The target is a bacterial putative pterin-4-alpha-carbinolamine dehydratase.

Target sequence: MKRLSERAFEKLNNASKALKNNEVLEYLHQLDNWIIAKEGETSQLHKSYKFKNFIEALEFTNRIGAIAEEYNHHPAILTEWGKVEVRWWTHSVGGLHLNDFIMAEKSDGLLR

Starting nanobody, numbered sequentially: QVQLVESGGGVVQTGDSLMLSCTVSGHTFSQIGMGWFRQTPRKQREFVAAINHNGGETIYGNSVKGRFTVSRDNAKNMVYLRMNSLKPEDTAVYFCAVIAIFDESARYEDQYDYWGQGTQVTVSS

Co-folded model of the target and the binder:
Amino acid sequence: MKRLSERAFEKLNNASKALKNNEVLEYLHQLDNWIIAKEGETSQLHKSYKFKNFIEALEFTNRIGAIAEEYNHHPAILTEWGKVEVRWWTHSVGGLHLNDFIMAEKSDGLLR
Amino acid sequence: QVQLVESGGGVVQTGDSLMLSCTVSGHTFSQIGMGWFRQTPRKQREFVAAINHNGGETIYGNSVKGRFTVSRDNAKNMVYLRMNSLKPEDTAVYFCAVIAIFDESARYEDQYDYWGQGTQVTVSS
């Protein structure tokens, strides 16, 4: 399986499908401290980032927003004083897609 | 490569308690859920218990509910199955397995990837 950093964001179509459980495990292993959480029926990648204050949390939020716009793929973001929670998923496949893992890796990359 | 090793099986008497352990390597343990299944020679694998990535949610099979407790220690990369009030019917090979997406479907073995070798539990009359 290729590294997430080597994978290109994929255009979704009617043939796109949610990843199989073993694929999810292998991509998840490549990410730092991301987990799978359920929101109702929907599986989502989830990570909580810590910051010194609200200004830094908001700055990171805006950087996540920028990559979301660049790739036309948008997360849920919860911003609090000293904390940002980010959730990625692909609604059209009813679960997790490679793109979500790519965006999770790019999200971590914003701090490097 | 993800590897799972069960331990703690043995021969005990009806009414005894026993604790099984499963050590997981080759993946970040705090990112994954875990399940316990058991099998006798003539039956399909039976769901025993499951636990999500941080231990906040657990699911139990009907035949063990109230007697068995699943727990985990993420610092040690271990998941446990505490079995109380053991009965001869609990005699089986017990397996641990990994699940990425934790919900009520964790009762079904086809949702799991990477299985341990199993550890035998034998409960005498």

All structures and effects here come from comparing computed models, not from measurement.

The first variant is E57->R + D113->S. Binder E57 in CDR2 has no steady target contact, while D113 in CDR3 packs against target N21, N22 and L25 and hydrogen-bonds to the N22 backbone. The pair is predicted to enhance affinity and becomes the baseline. R57 stays uninvolved and S113 only grazes the target, but the binder's A100 and I101 backbones now bond to target N21, while some CDR1 hydrogen bonds lapse. A smaller residue at 113 may let CDR3 settle closer, though neither mutation is tested alone.

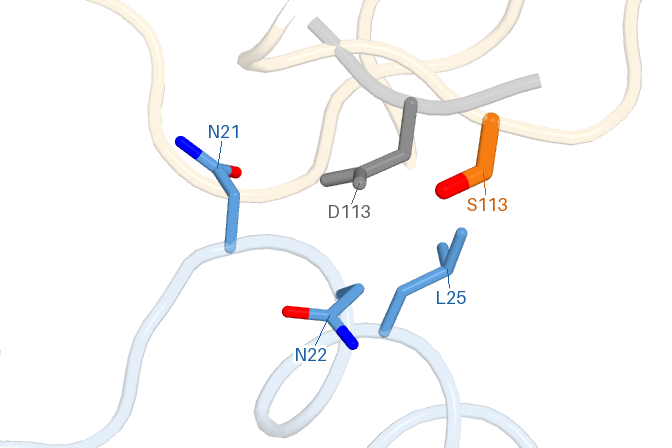
D113->S beside target N21, N22 and L25, with the old side chain gray, the new one orange and target residues blue. Only one of the repeated predictions is pictured each time, with dashes for its possible hydrogen bonds; only those that persist from model to model count as bonds in the text.

A100->Q + S113->A replaces the alanine that rests on target V24 and L25 and bonds to N21, along with the serine skimming N22 and L25. In the model, this strongly disfavors binding. No reliable pose emerges, but glutamine may be too large for the space alanine fills against the helix.

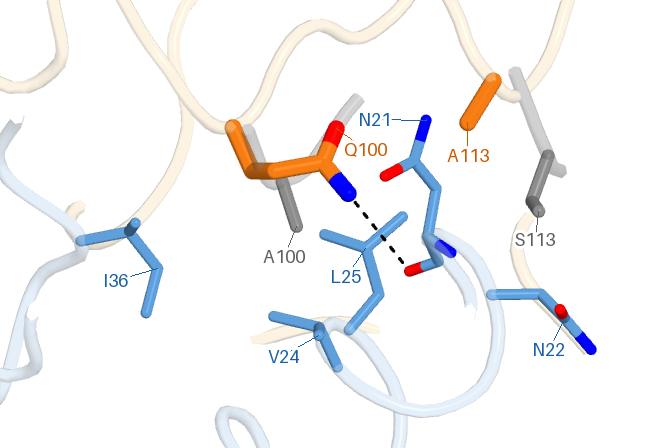
A100->Q + S113->A with target N21, N22, V24, L25 and I36.

In T28->S + D103->N, the original threonine lies against target H29 and the aspartate forms a salt bridge with target K38. The predicted binding call is a large loss. S28 leaves H29, N103 only brushes K38, and binder Q31 slips off target I35. Removing the charge opposite the lysine is a plausible cause, and the missing threonine methyl may add to it.

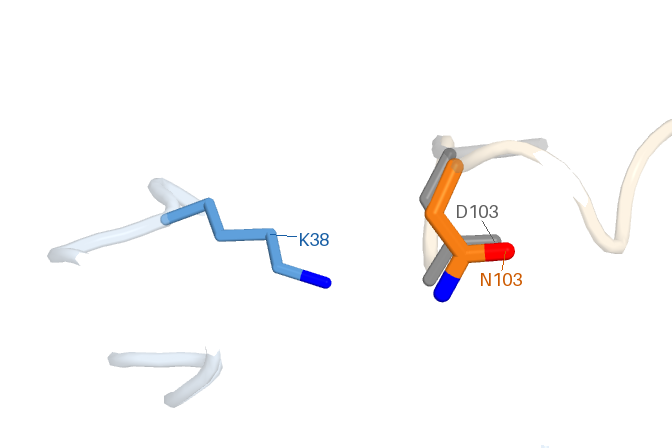
D103->N with target K38.

Q31->E + I99->T alters CDR1 and CDR3. Binder Q31 contacts target L28, N33, W34 and I35 and hydrogen-bonds to the L31 and W34 backbones, while binder I99 leans on target N21. The variant sharply reduces computed affinity. E31 bonds to the N33 and W34 backbones but no longer to L31, and T99 has no steady contact. Binder A100 and I101 lose their bonds to N21, although binder H27 picks up target L25. Glutamate cannot donate hydrogen bonds as glutamine does, so it probably suits this stretch of backbone less well, but either loop could be responsible.

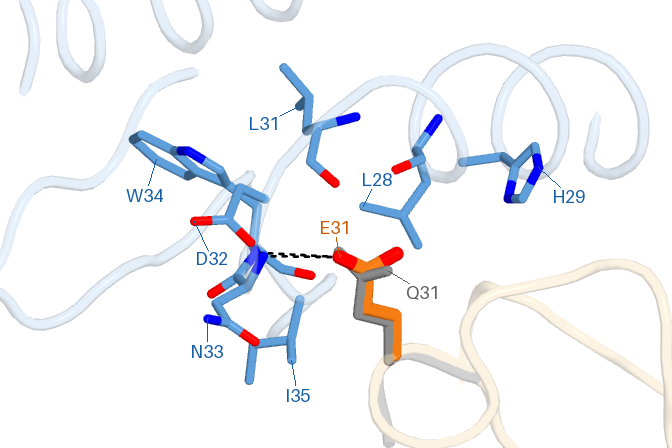
Q31->E with target L28, H29 and L31 through I35.

I99->T + Q111->R changes two neighbors of target N21, which I99 packs against and Q111 hydrogen-bonds to. The pair is expected to disfavor binding. T99 just reaches target L25, R111 bonds to N21 through its backbone, and binder A100 and I101 again release N21. Both I99->T variants share that release, suggesting that isoleucine helps position the loop.

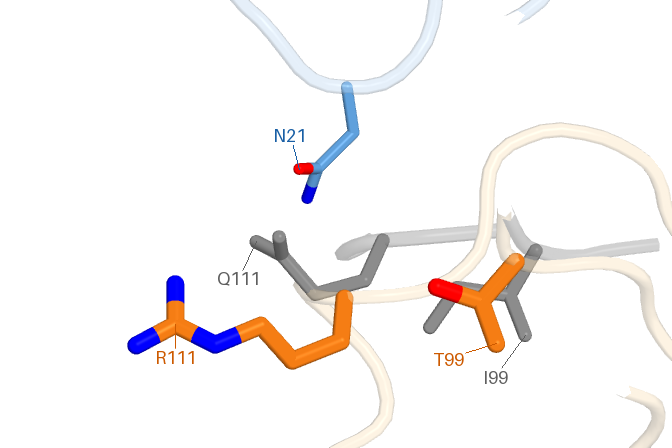
I99->T + Q111->R with target N21.

H53->I + Q111->S replaces the CDR2 histidine lying on target I35 and the glutamine bonded to target N21. The modelled call is a loss of binding. I53 still meets I35, but binder Q31 no longer does, and S111 hardly reaches N21. A new bond from the binder's G26 backbone to target H29 does not appear to compensate. Serine is probably too short to stand in for glutamine.

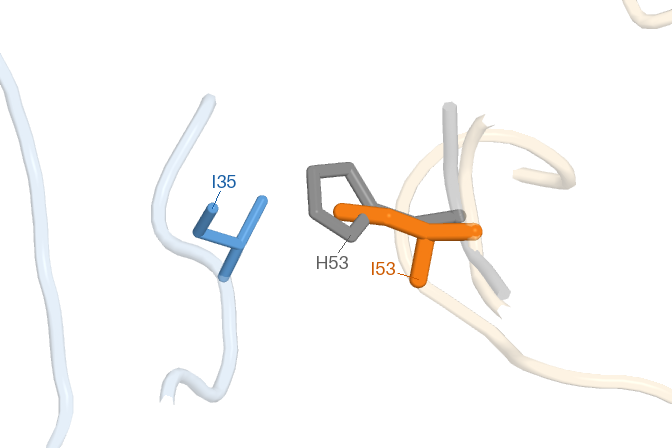
H53->I with target I35.

T28->S + Q111->S shortens the residues that contact target H29 and N21, respectively. This is predicted to be an affinity-reducing change. Each serine keeps only a faint contact with its partner. Because T28->S fares worse alongside D103->N, the salt bridge may matter more than the Q111 hydrogen bond.

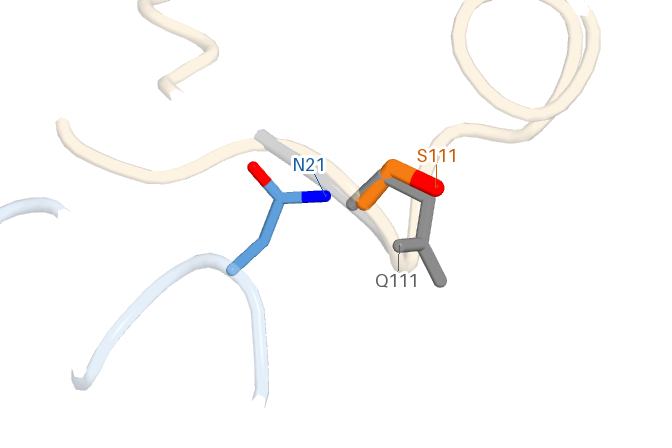
Q111->S with target N21.

In S30->W + I101->Q, the old serine grazes target I35, while the isoleucine packs against target N21 and V24 and bonds to N21 through its backbone. The mutations heavily disfavor modelled binding. W30 lies on target N33, and Q101 hydrogen-bonds to target N21 and S43 and touches V24 and I36. CDR1 gains hydrogen bonds too, but binder Q31 leaves I35, and the backbone bonds from binder 100 and 101 to N21 disappear. The added polar contacts seem a poor trade for the original CDR3 fit.

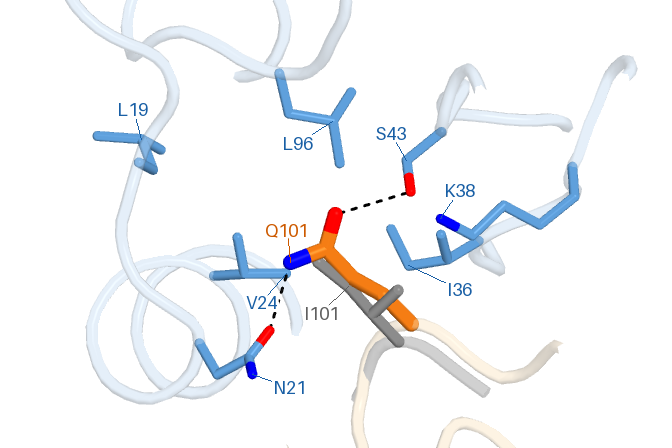
I101->Q with target residues including N21, V24, I36 and S43.

H27->K + G33->A falls within CDR1, where H27 lightly touches target H29 and G33 has no steady contact. The predicted binding call is a gain, and both mutations join the baseline. Neither new residue holds a target contact, and binder Q31 stops packing against target L28, so the contacts do not explain the improvement. Alanine might stiffen the loop, but its effect is not isolated.

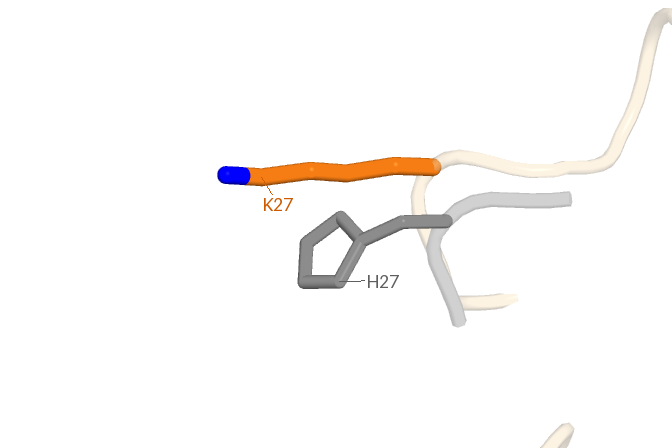
H27->K, with no target residue near enough to draw.

F102->W + S105->M enlarges two CDR3 residues that only skim target K38 and N21, respectively. The variant is computed to reduce affinity greatly. The model cannot place the binder reliably, so there are no new contacts to interpret. The extra bulk may distort CDR3.

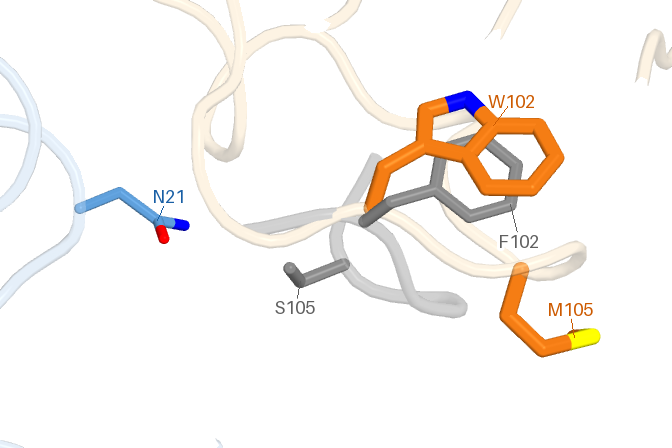
F102->W + S105->M with target N21.

I32->L + F102->W combines the same mutation near target K38 with one at an isoleucine that brushes target L25, L28 and H29. This is predicted to weigh heavily against binding. Again the complex has no dependable pose. The shared tryptophan is the natural suspect, although its partner in each variant could also do harm.

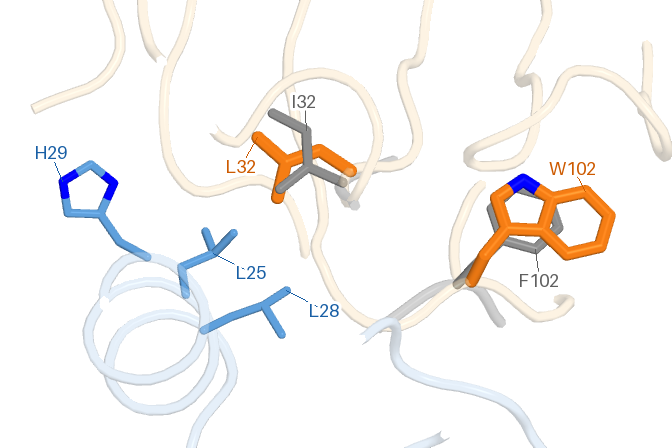
I32->L + F102->W with target L25, L28 and H29.

I101->L + S113->E swaps the isoleucine on target N21 and V24 and the serine at the edge of N22 and L25. The computed call is a large loss of binding. L101 shifts to target I36, A37 and K38, and E113 presses on N21, N22 and L25, much as the starting aspartate does. Binder I99 and A100 lose their contacts with N21, and Q31 loses target I35. Altered branching at 101, a longer acidic residue at 113, or both may displace CDR3.

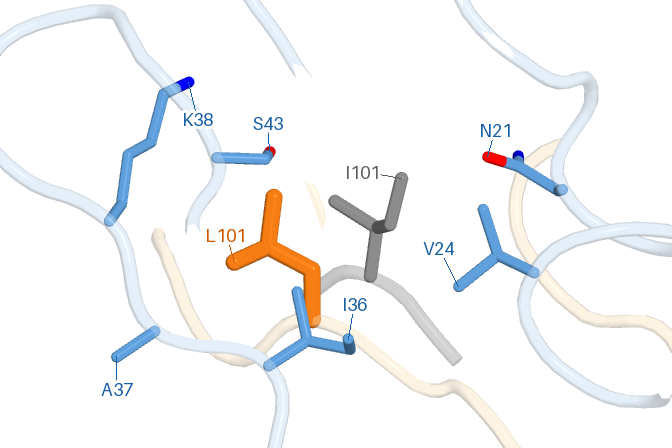
I101->L with target N21, V24, I36, A37, K38 and S43.

T28->Y + I101->F puts aromatics in place of T28, which in this baseline both packs against and hydrogen-bonds to target H29, and I101, on target N21 and V24. Predicted affinity falls steeply. Y28 keeps the packing without the bond. F101 extends to target I36 and S43 but gives up its backbone bond to N21. Binder I99 also leaves N21, and Q31 loses its bond to target L31. The rings probably cost hydrogen-bond geometry that extra surface cannot repay.

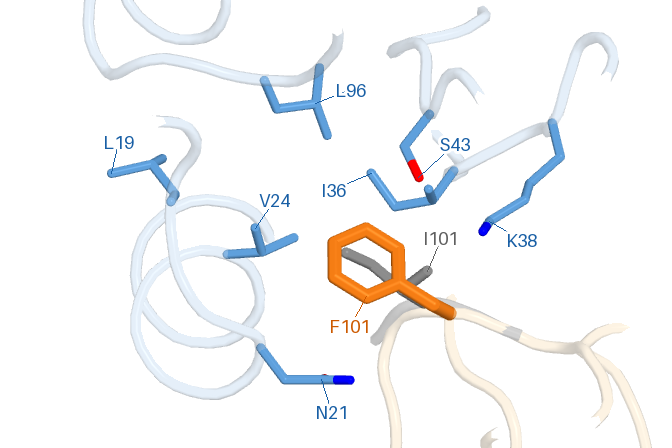
I101->F with target residues including N21, V24, I36 and S43.

I101->K + S105->D introduces charges at the isoleucine against target N21 and V24 and at the serine just touching N21. The pair is expected to strongly disfavor binding. No trustworthy pose results, but lysine is plausibly a poor match for the nonpolar surface of V24.

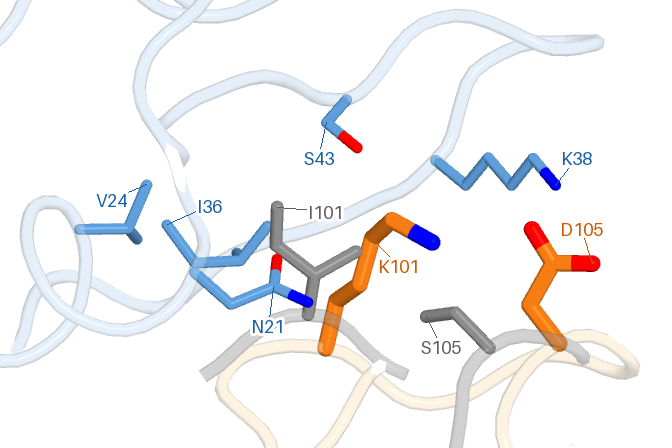
I101->K + S105->D with target N21, V24, I36, K38 and S43.

I32->E + I101->R charges both the isoleucine bordering target L25, L28 and H29 and the one on N21 and V24. The modelled binding call is a large loss. The binder's placement is uncertain, so any reason is tentative, but burying charges beside leucine and valine is likely to be costly.

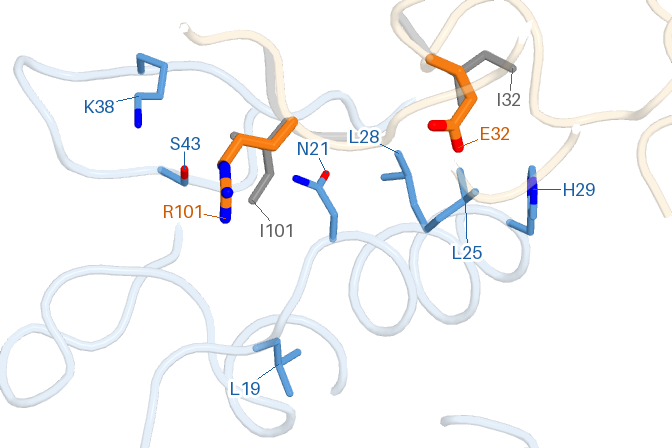
I32->E + I101->R laid onto the baseline's pose, with target residues including N21, L25, L28, H29 and K38.

R57->E + Y114->N restores the starting glutamate at a position with no steady contact and replaces a tyrosine that lies on target L25 and hydrogen-bonds to target E26. The change enhances predicted affinity and is carried into the baseline. E57 remains uninvolved, N114 only grazes L25, and binder Q31 gains a bond to the target's N33 backbone. A smaller residue at 114 may let the binder seat better, though a charge effect from 57 cannot be excluded.

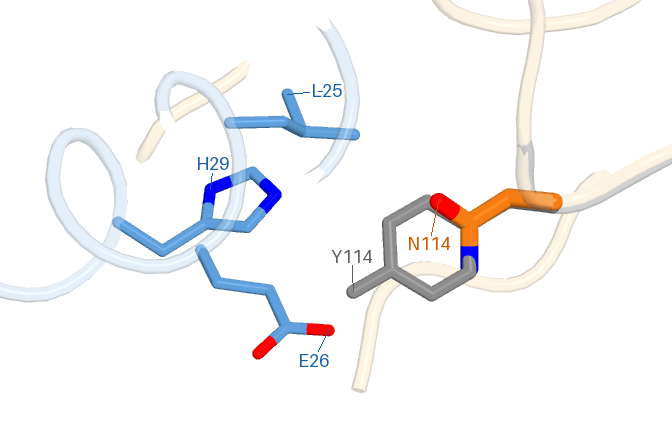
Y114->N with target L25, E26 and H29.

F102->L + N114->T changes residues in light contact with target K38 and L25, respectively. In the model, it strongly disfavors binding. L102 still skims K38, while T114 has no steady contact. Binder D103 stops packing against K38, and Q31 loses its bond to target N33. Phenylalanine may support the shape of CDR3, which would also fit both tryptophan variants, but it is never changed alone.

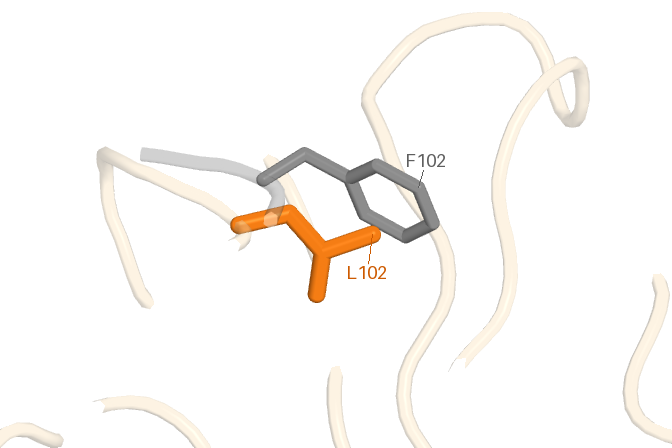
F102->L, with no target residue near enough to draw.

The best design carries H27->K + G33->A + D113->S + Y114->N. It is predicted to bind far better than the start, with a confidently modelled interface.

Final sequence: QVQLVESGGGVVQTGDSLMLSCTVSGKTFSQIAMGWFRQTPRKQREFVAAINHNGGETIYGNSVKGRFTVSRDNAKNMVYLRMNSLKPEDTAVYFCAVIAIFDESARYEDQYSNWGQGTQVTVSS

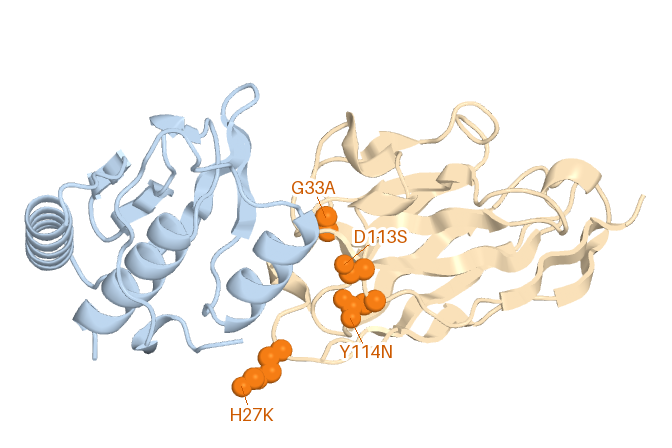
The final complex, with the target pale blue, the binder pale orange and side chains that differ from the start as orange spheres.

The predictions favor a binder whose CDR3 lies closely along target N21, V24 and L25. That means nonpolar V98 and I99, a small A100 and isoleucine at 101, with the backbones of 100 and 101 and the long amide of Q111 hydrogen-bonding to N21. An acidic residue at binder 103 pairs with target K38. In CDR1, the neutral amide of Q31 bonds to the target backbone at L28, L31, N33 and W34. Binder T28 and framework V2 meet target H29, and binder H53 covers target I35.

The models also favor small, neutral polar residues at binder 113 and 114, K27 together with A33, and keeping I32 and F102 despite their faint contacts. They argue against bulk at 100, charged, polar or reshaped side chains at 101, an acid at 31, neutralizing 103, and shortening 28 or 111. All these preferences rest on paired mutations, so each is an inference. Overall, preserving the hydrogen bonds around target N21 appears more valuable than adding side-chain contacts.